# Mutating a nanobody against a bacterial CoA-binding protein

Target, a bacterial CoA-binding protein: MKMNPEAYGKIAVIGVSGDASKYGHRIFRELLNAGYPVNGVNPKGGFVLGRHIYKNLEDLEPRPDLVITVIPPEATEKIVEQCNKLGIKTIWMQPGSESPKAEKKALEYGIRAVTACFMVKEGLW

Starting nanobody, numbered sequentially along the chain: EVQLVESGGGLVQAGDSLRLSCTASGRTINDVLVAWFRQAPGKEREFVSVINHAADDMDYADSVRGRFSISADSAKNTVYLQMNSLKPEDTAVYYCAVALNIDYVLPGDLSDFDHWGQGTQVTVSS

Backbone model:
């Protein structure tokens, strides 16, 4: 049971794949179906599940309130830098996306970093 | 069968505006992605803009972002391309296309589009 899909504000999922078997695709699908205000980001762009996939986090308007990463750890480090530049204060690193270096940078920037499965915490899985 | 008919092309001056129309039959535009492509002489067909009208979601090629806007009228089953601040480099045949499977579409991959119109010529003189 979900409590309030709007509670986190606007969500950006980084690493949304067109491959339906991939973790980023599944997360995006479930968040869309559950009514979360979510956008997907992938450098390839395109459309996934009928939704425009942004090539860069900075292209989202309005700015997201929460970033969820489903990308390799080294790429997560770059996303933390972008969050700092854009004033995004919360990053949620999915299992497999965590980086000790990214977590350290987030702490230095005053960005709240969560290393957990968002879908489990929200009761969607 | 899905058919697409483009209209609204013509000869205009640099800086002018022009609106293209793509009217679909055989399928509602609410169930598909509708895109505009263009092909300049001696060049490959390239993506211009795409819309998922049901989701109110669209994208643009970088070369036209801010100048072109895509929209739709589901009552007329028609997609529009408003082209403002036209430049000579915008001269091309403009094609409307439809992707029936919207689960994963890369607009730069022409093979993702199942049906194409005949095209309408836009010529922008300097």
């Amino acid at each position: 049971m979900k409590m309030n899909p709007e509670a986190y504000g606007k969500i950006a999922v980084i690493g949304v794949s067109g491959d339906a078997s991939k973790y980023g695709h599944r997360i995006f699908r479930e968040l869309l179906n559950a009514g979360y205000p979510v956008n997907g980001v992938n450098p390839k762009g395109g459309f996934v599940l009928g939704r425009h996939i942004y090539k860069n986090l900075e292209d989202l308007e309005p700015r997201p309130d929460l970033v969820i990463t489903v990308i390799p750890p080294e790429a997560t480090e770059k996303i933390v830098e972008q969050c700092n530049k854009l004033g995004i204060k919360t990053i949620w690193m999915q299992p497999g996306s965590e980086s000790p270096k990214a977590e350290k940078k987030a702490l230095e920037y005053g960005i709240r970093a969560v290393t957990a499965c968002f879908m489990v915490k929200e009761g969607l899985w | 069968e899905v058919q697409l008919v483009e209209s609204g092309g013509g000869l205009v001056q640099a800086g002018d505006s022009l609106r293209l129309s793509c009217t679909a039959s055989g399928r509602t535009i609410n169930d598909v992605l509708v895109a505009w492509f263009r092909q300049a002489p001696g060049k490959e067909r390239e993506f211009v803009s795409v819309i998922n009208h049901a989701a109110d979601d669209m994208d643009y090629a970088d070369s036209v972002r801010g100048r072109f806007s895509i929209s739709a009228d589901s009552a007329k089953n028609t997609v529009y391309l408003q082209m403002n601040s036209l430049k000579p480099e915008d001269t091309a045949v403009y094609y409307c296309a439809v992707a029936l499977n919207i689960d994963y579409v890369l607009p730069g991959d022409l093979s993702d589009f199942d049906h194409w119109g005949q095209g309408t010529q836009v010529t922008v003189s300097s």

All structures and binding effects described here are predicted by computation, and none has been measured.

Trial 1. L106V, in the nanobody's CDR3, is computed to be strongly unfavorable. The original leucine only grazes the target loop at K44, G45 and G46, yet with valine the complex can no longer be modelled reliably. Such light contact does not explain the loss. Valine branches closer to the backbone and may disturb the shape of CDR3. The starting design remains the parent sequence.

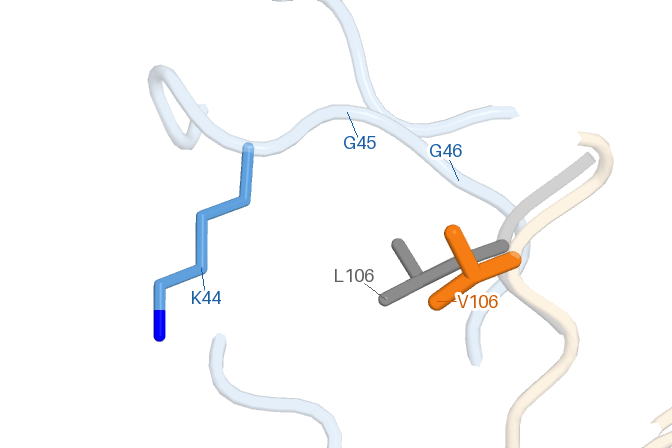
L106V beside target K44, G45 and G46, with the old side chain in gray, the new one in orange and target residues in blue. Only one of the repeated predictions is pictured each time, with dashes for its possible hydrogen bonds; the description keeps to bonds found in a majority of the models.

Trial 2. With Y104L, also in CDR3, the modelled interface deteriorates sharply. The tyrosine lies against target G18 and V48, whereas the leucine variant has no dependable placement on the target. Glycine has no side chain and leaves backbone exposed, which a broad, flat ring probably covers better than a branched leucine can. Y104 stays.

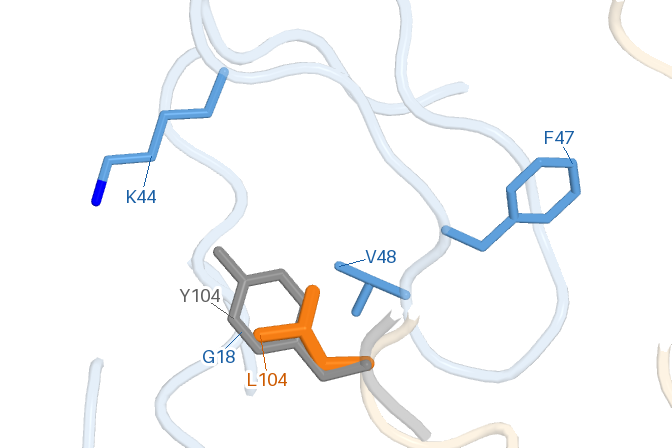
Y104L near target G18, K44, F47 and V48.

Trial 3. N30S in CDR1, together with N52T and A55Q in CDR2, ranks higher than the parent sequence. Position 30 makes no lasting contact before or after. T52 keeps the asparagine's hydrogen bond to the backbone of target G50 and also rests against that residue. Q55 reaches along target R51, which alanine hardly met, and the nanobody's I102 shifts its packing from target G50 to L49. A closer CDR2 fit is a plausible reason, but no single mutation can be credited. All three enter the parent sequence.

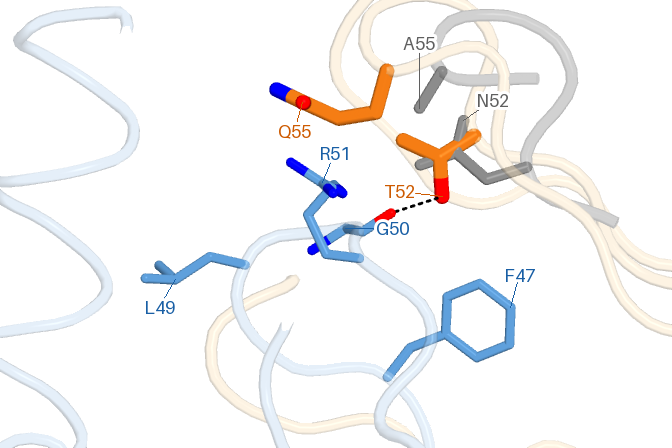
N52T and A55Q with target F47, L49, G50 and R51.

Trial 4. The CDR3 mutation V105S ranks far lower. V105 forms a backbone-to-backbone hydrogen bond with target F47, and serine could in principle do the same, yet the variant yields no trustworthy complex. Valine favors an extended backbone, so it may hold this stretch in the shape that the bond requires. A residue that binds through its backbone can still depend on its side chain, and V105 is kept.

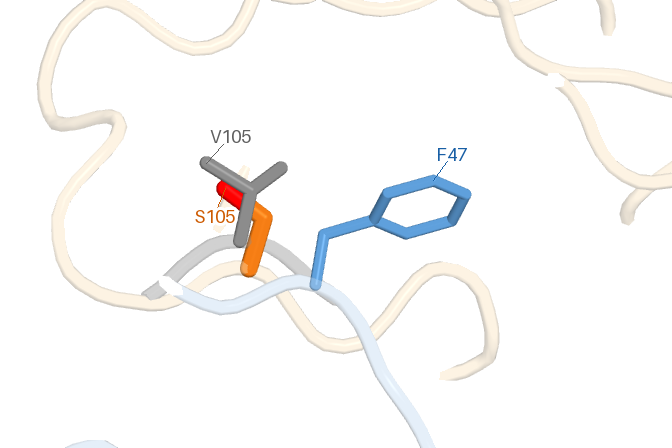
V105S next to target F47.

Trial 5. The modelled interface deteriorates with I102Y in CDR3. In the parent sequence, I102 both packs against target L49 and shares a backbone hydrogen bond with it. Tyrosine preserves the bond but leans on target G50 instead, while the nanobody's T52 gains contact with target F47. These new contacts apparently do not make up for the lost fit between two aliphatic side chains. The mutation is dropped.

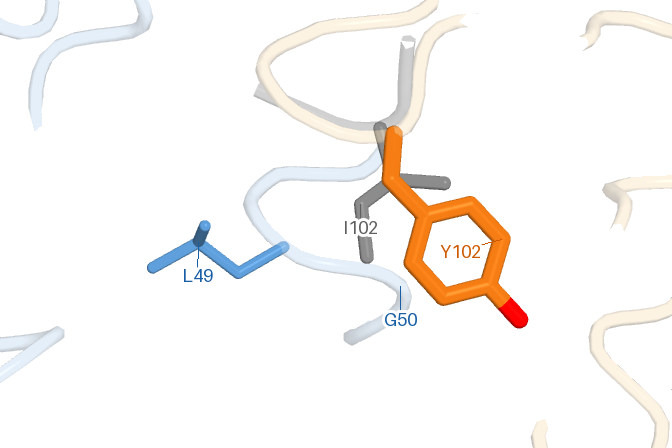
I102Y beside target L49 and G50.

Trial 6. Y104L, now made in the parent sequence from trial 3, is again computed to be highly unfavorable. This time the variant can be placed on the target, which shows what is missing: leucine still touches target G18 but loses the tyrosine's contact with V48. Hydrophobic character alone seems insufficient without the reach of the ring, so tyrosine remains.

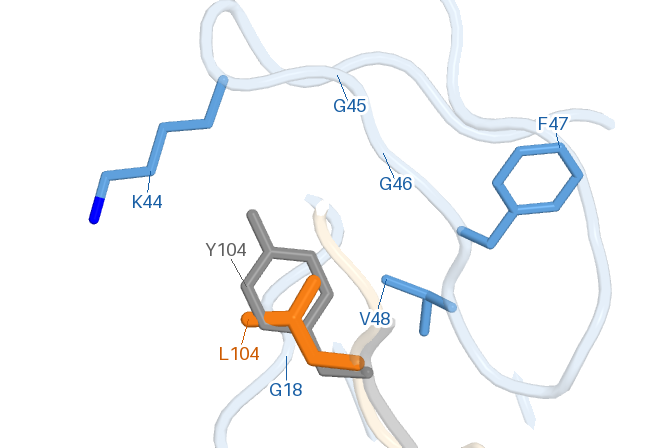
Y104L among target G18, K44, G45, G46, F47 and V48.

Trial 7. Y104T also ranks far below the parent sequence. Where tyrosine spans target G18 and V48, threonine leaves the binding mode unresolved. Both residues carry a hydroxyl, but threonine holds it close to the backbone and has no ring, so it probably cannot fill the same space. The parent sequence is unchanged.

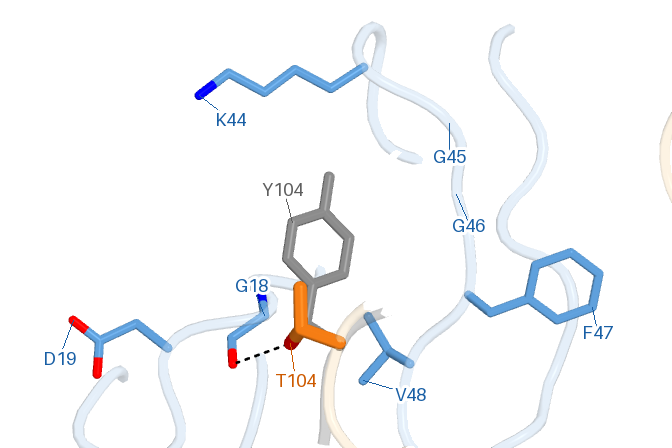
Y104T near target G18, D19, V48 and the K44 to F47 stretch.

Trial 8. Combining D59E in CDR2 with V105N and L106G in CDR3 makes the modelled interface deteriorate severely. In the parent sequence, D59 lies against target F47 and H52, V105 bonds to the F47 backbone, and L106 brushes K44 to G46. The variant gives no reliable complex in which to follow these contacts. Single mutations at 105 and 106 were already costly, making both suspects, but the three effects cannot be separated. None is carried forward.

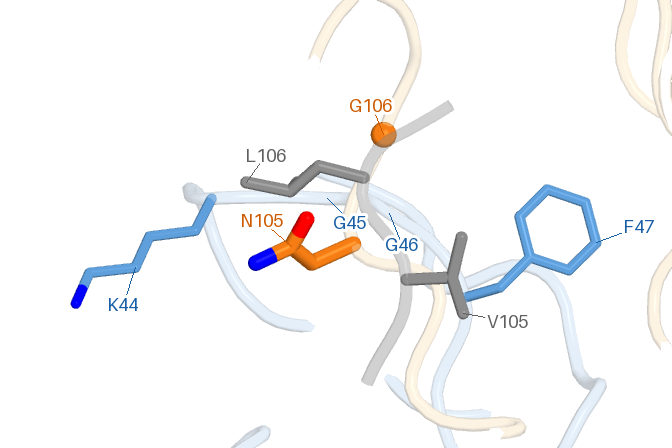
V105N and L106G with target K44, G45, G46 and F47, the variant laid onto the earlier design's pose.

Trial 9. I102E is computed to be strongly unfavorable. As with tyrosine, the backbone hydrogen bond to target L49 survives, the packing against L49 disappears, and the nanobody's T52 picks up target F47. Glutamate also brings a charge next to a nonpolar side chain, where shedding water is expensive, which may be why it fares so poorly. I102 is retained.

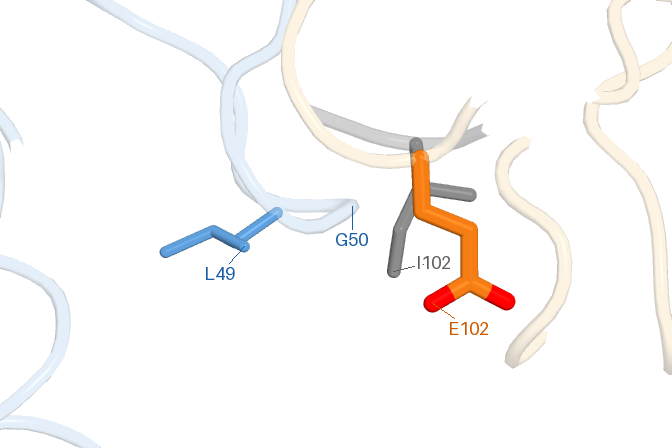
I102E beside target L49 and G50.

Trial 10. T52H in CDR2 leaves the modelled interface about as good as before. The histidine still sits against target G50 but lacks threonine's hydrogen bond to that residue's backbone. Either the bond contributes little or the larger ring compensates for it. With no clear gain, the parent sequence keeps T52.

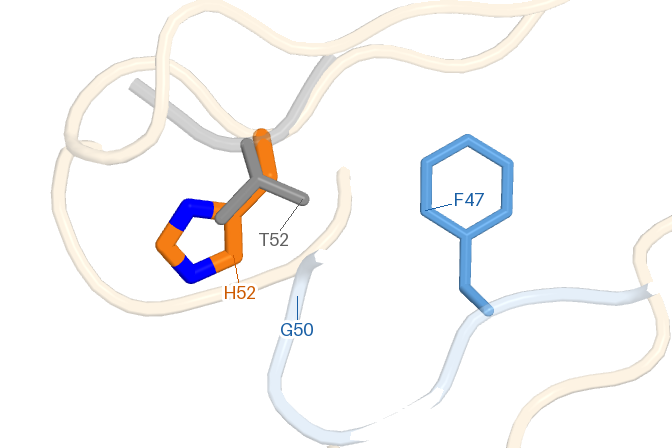
T52H near target F47 and G50.

Trial 11. With Y104V, the design ranks much lower. The tyrosine's contacts with target G18 and V48 give way to a complex too uncertain to interpret. Leucine, threonine and valine have now all fared badly here, which suggests that smaller, nonaromatic side chains cannot cover this patch, whether polar or not. The mutation is set aside.

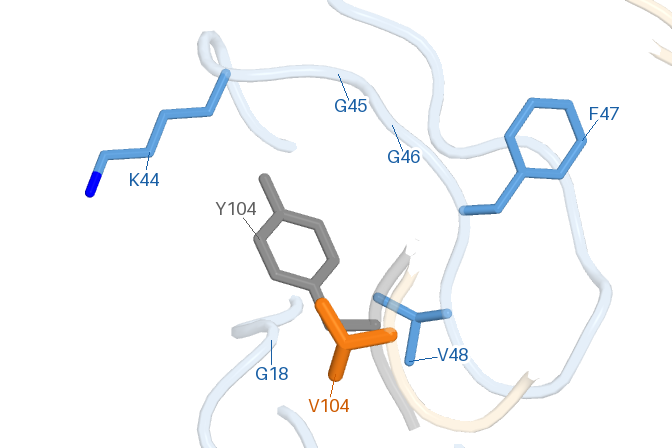
Y104V among target G18, K44, G45, G46, F47 and V48.

Trial 12. D59S in CDR2 is computed to be unfavorable. Aspartate touches both target F47 and H52, while the shorter serine reaches only F47. The nanobody's D57 also loses contact with target F47, although I102 gains contact with target G50. The aspartate's length, and perhaps its charge near the histidine, appear to support this side of the interface. D59 stays.

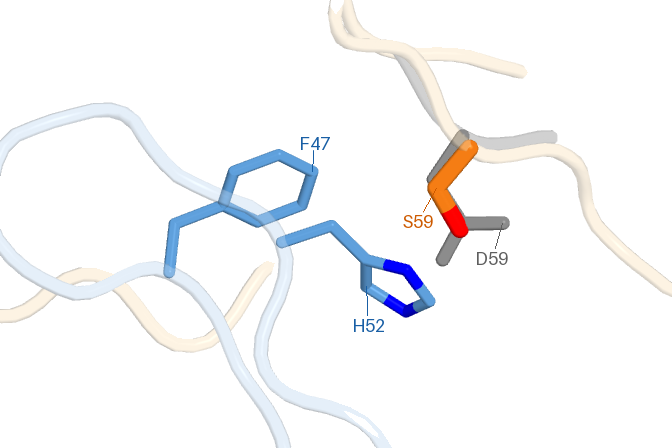
D59S with target F47 and H52.

Trial 13. The modelled interface deteriorates greatly when L33F in CDR1, D59Y in CDR2 and V105L in CDR3 are made together. All three original residues meet target F47, L33 and D59 by packing and V105 through its backbone. With the larger replacements, no credible complex emerges. They may crowd the phenylalanine, though the trial cannot show which is responsible. All three are discarded.

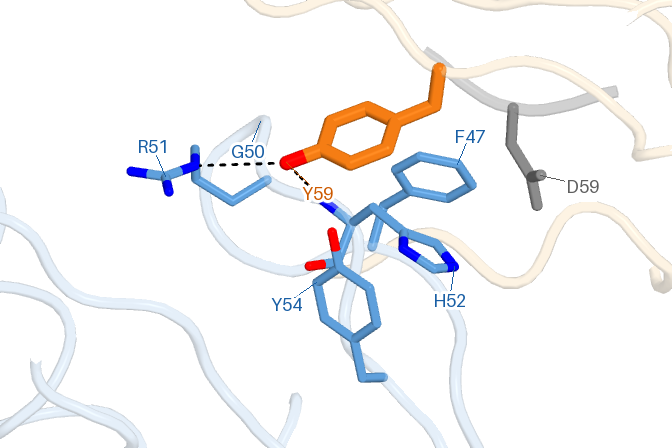
D59Y near target F47, G50, R51, H52 and Y54.

Trial 14. D103I in CDR3 improves the modelled interface. Aspartate and isoleucine make the same backbone hydrogen bond with target L49, and no new contact accounts for the gain. Isoleucine may favor the extended backbone that pairs with the target, or removing a charge near L49 may make this region easier to bury. I103 joins the parent sequence.

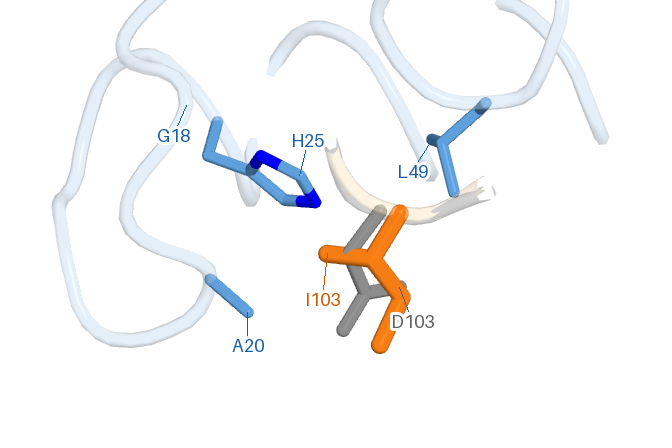
D103I near target G18, A20, H25 and L49.

Trial 15. P107R, further along CDR3, ranks far lower. Proline rests against the ring of target F47, and the arginine variant cannot be positioned with any certainty. Proline offers a compact nonpolar surface and restricts the backbone, and a long, flexible, charged side chain probably sacrifices both advantages. The parent sequence keeps P107.

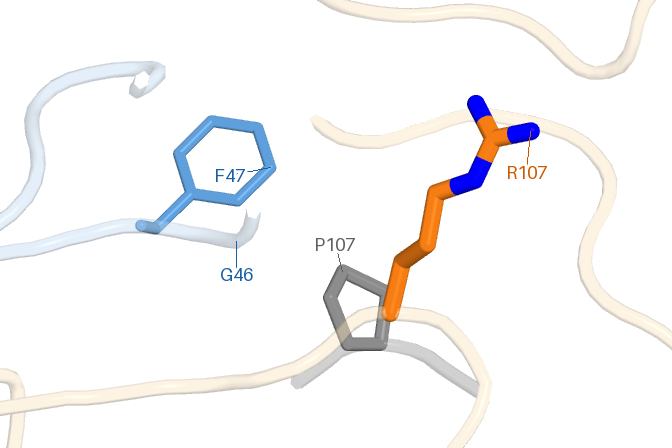
P107R beside target G46 and F47.

Trial 16. D57S in CDR2 is computed to be favorable. Aspartate lies against target F47, R51 and H52, forms a salt bridge with R51 and hydrogen-bonds to the H52 backbone. Serine retains only the packing against R51 and the hydrogen bond, so the contacts alone do not explain the improvement. The salt bridge may not have repaid the cost of stripping water from the carboxylate, while a small neutral hydroxyl can bond to the same backbone more cheaply. S57 is carried forward.

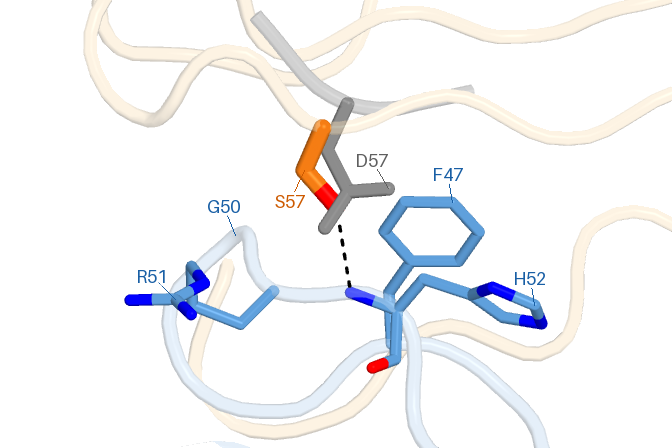
D57S with target F47, G50, R51 and H52.

Trial 17. With D56N in CDR2, the design ranks about level with the parent sequence. Neither aspartate nor asparagine makes a persistent contact with the target. The charge at this position seems to matter little, even right next to an interface residue, and D56 is left in place.

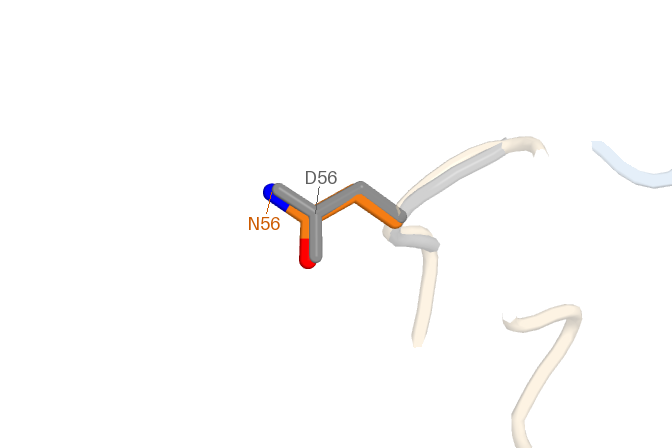
D56N, with no target residue close enough to be drawn.

Trial 18. T52Q and M58W in CDR2, combined with I103N in CDR3, rank lower. Q52 stays against target G50 but loses the hydrogen bond to its backbone. W58, like methionine, only skims target F47 and H52, and N103 keeps the backbone bond to target L49. The nanobody's Y104 also loses a hydrogen bond that it makes to the target G45 backbone in the parent sequence. Since histidine at 52 gave up the G50 bond without penalty, the loss of I103 or the change at Y104 may matter more, but neither is isolated. These mutations are not kept.

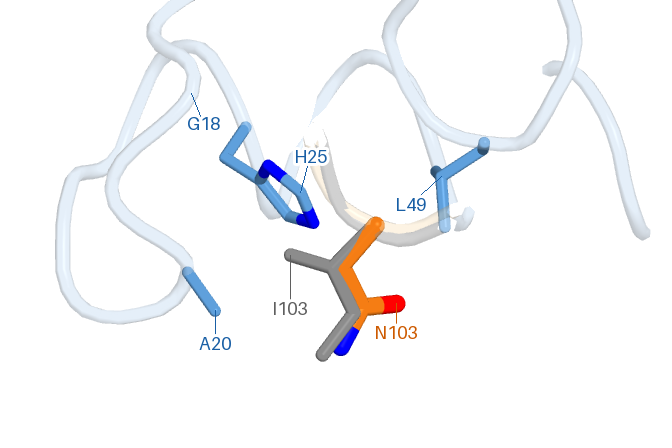
I103N near target G18, A20, H25 and L49.

The best design is the parent sequence from trial 16, carrying N30S, N52T, A55Q, D57S and D103I. It ranks far higher than the starting nanobody, and its interface is predicted with confidence.

Final sequence: EVQLVESGGGLVQAGDSLRLSCTASGRTISDVLVAWFRQAPGKEREFVSVITHAQDSMDYADSVRGRFSISADSAKNTVYLQMNSLKPEDTAVYYCAVALNIIYVLPGDLSDFDHWGQGTQVTVSS

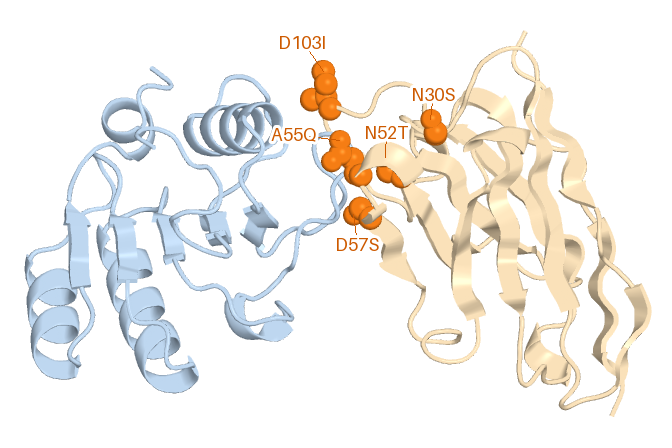
The final complex, with the target in pale blue, the nanobody in pale orange and the side chains that differ from the start as orange spheres.

The predictions favor a binder that grips the target loop from G45 to H52, largely by its backbone. In CDR3, I102 and I103 hydrogen-bond through their backbones to target L49, and V105 does so to target F47. Branched nonpolar side chains suit all three positions. Position 104 favors tyrosine, which covers target G18 and V48 and bonds to the G45 backbone. L106 is worth keeping despite its light contact, as is P107, which joins the nanobody's L33, V50 and D59 around target F47.

In CDR2, the modelled interface favors a small neutral hydrogen-bonding residue at 57, facing target R51 and H52, and aspartate over serine at 59. Threonine or histidine at 52 fits against target G50. Q55 lies along target G50 and R51, although its own contribution was never isolated.

The predictions argue against smaller nonaromatic residues at 104, tyrosine or glutamate at 102, serine at 105, valine at 106, arginine at 107, and enlarging several residues around target F47 at once. They also give no reason to preserve a charge merely because it pairs with target R51, since the design is computed to bind better with serine in place of that salt bridge.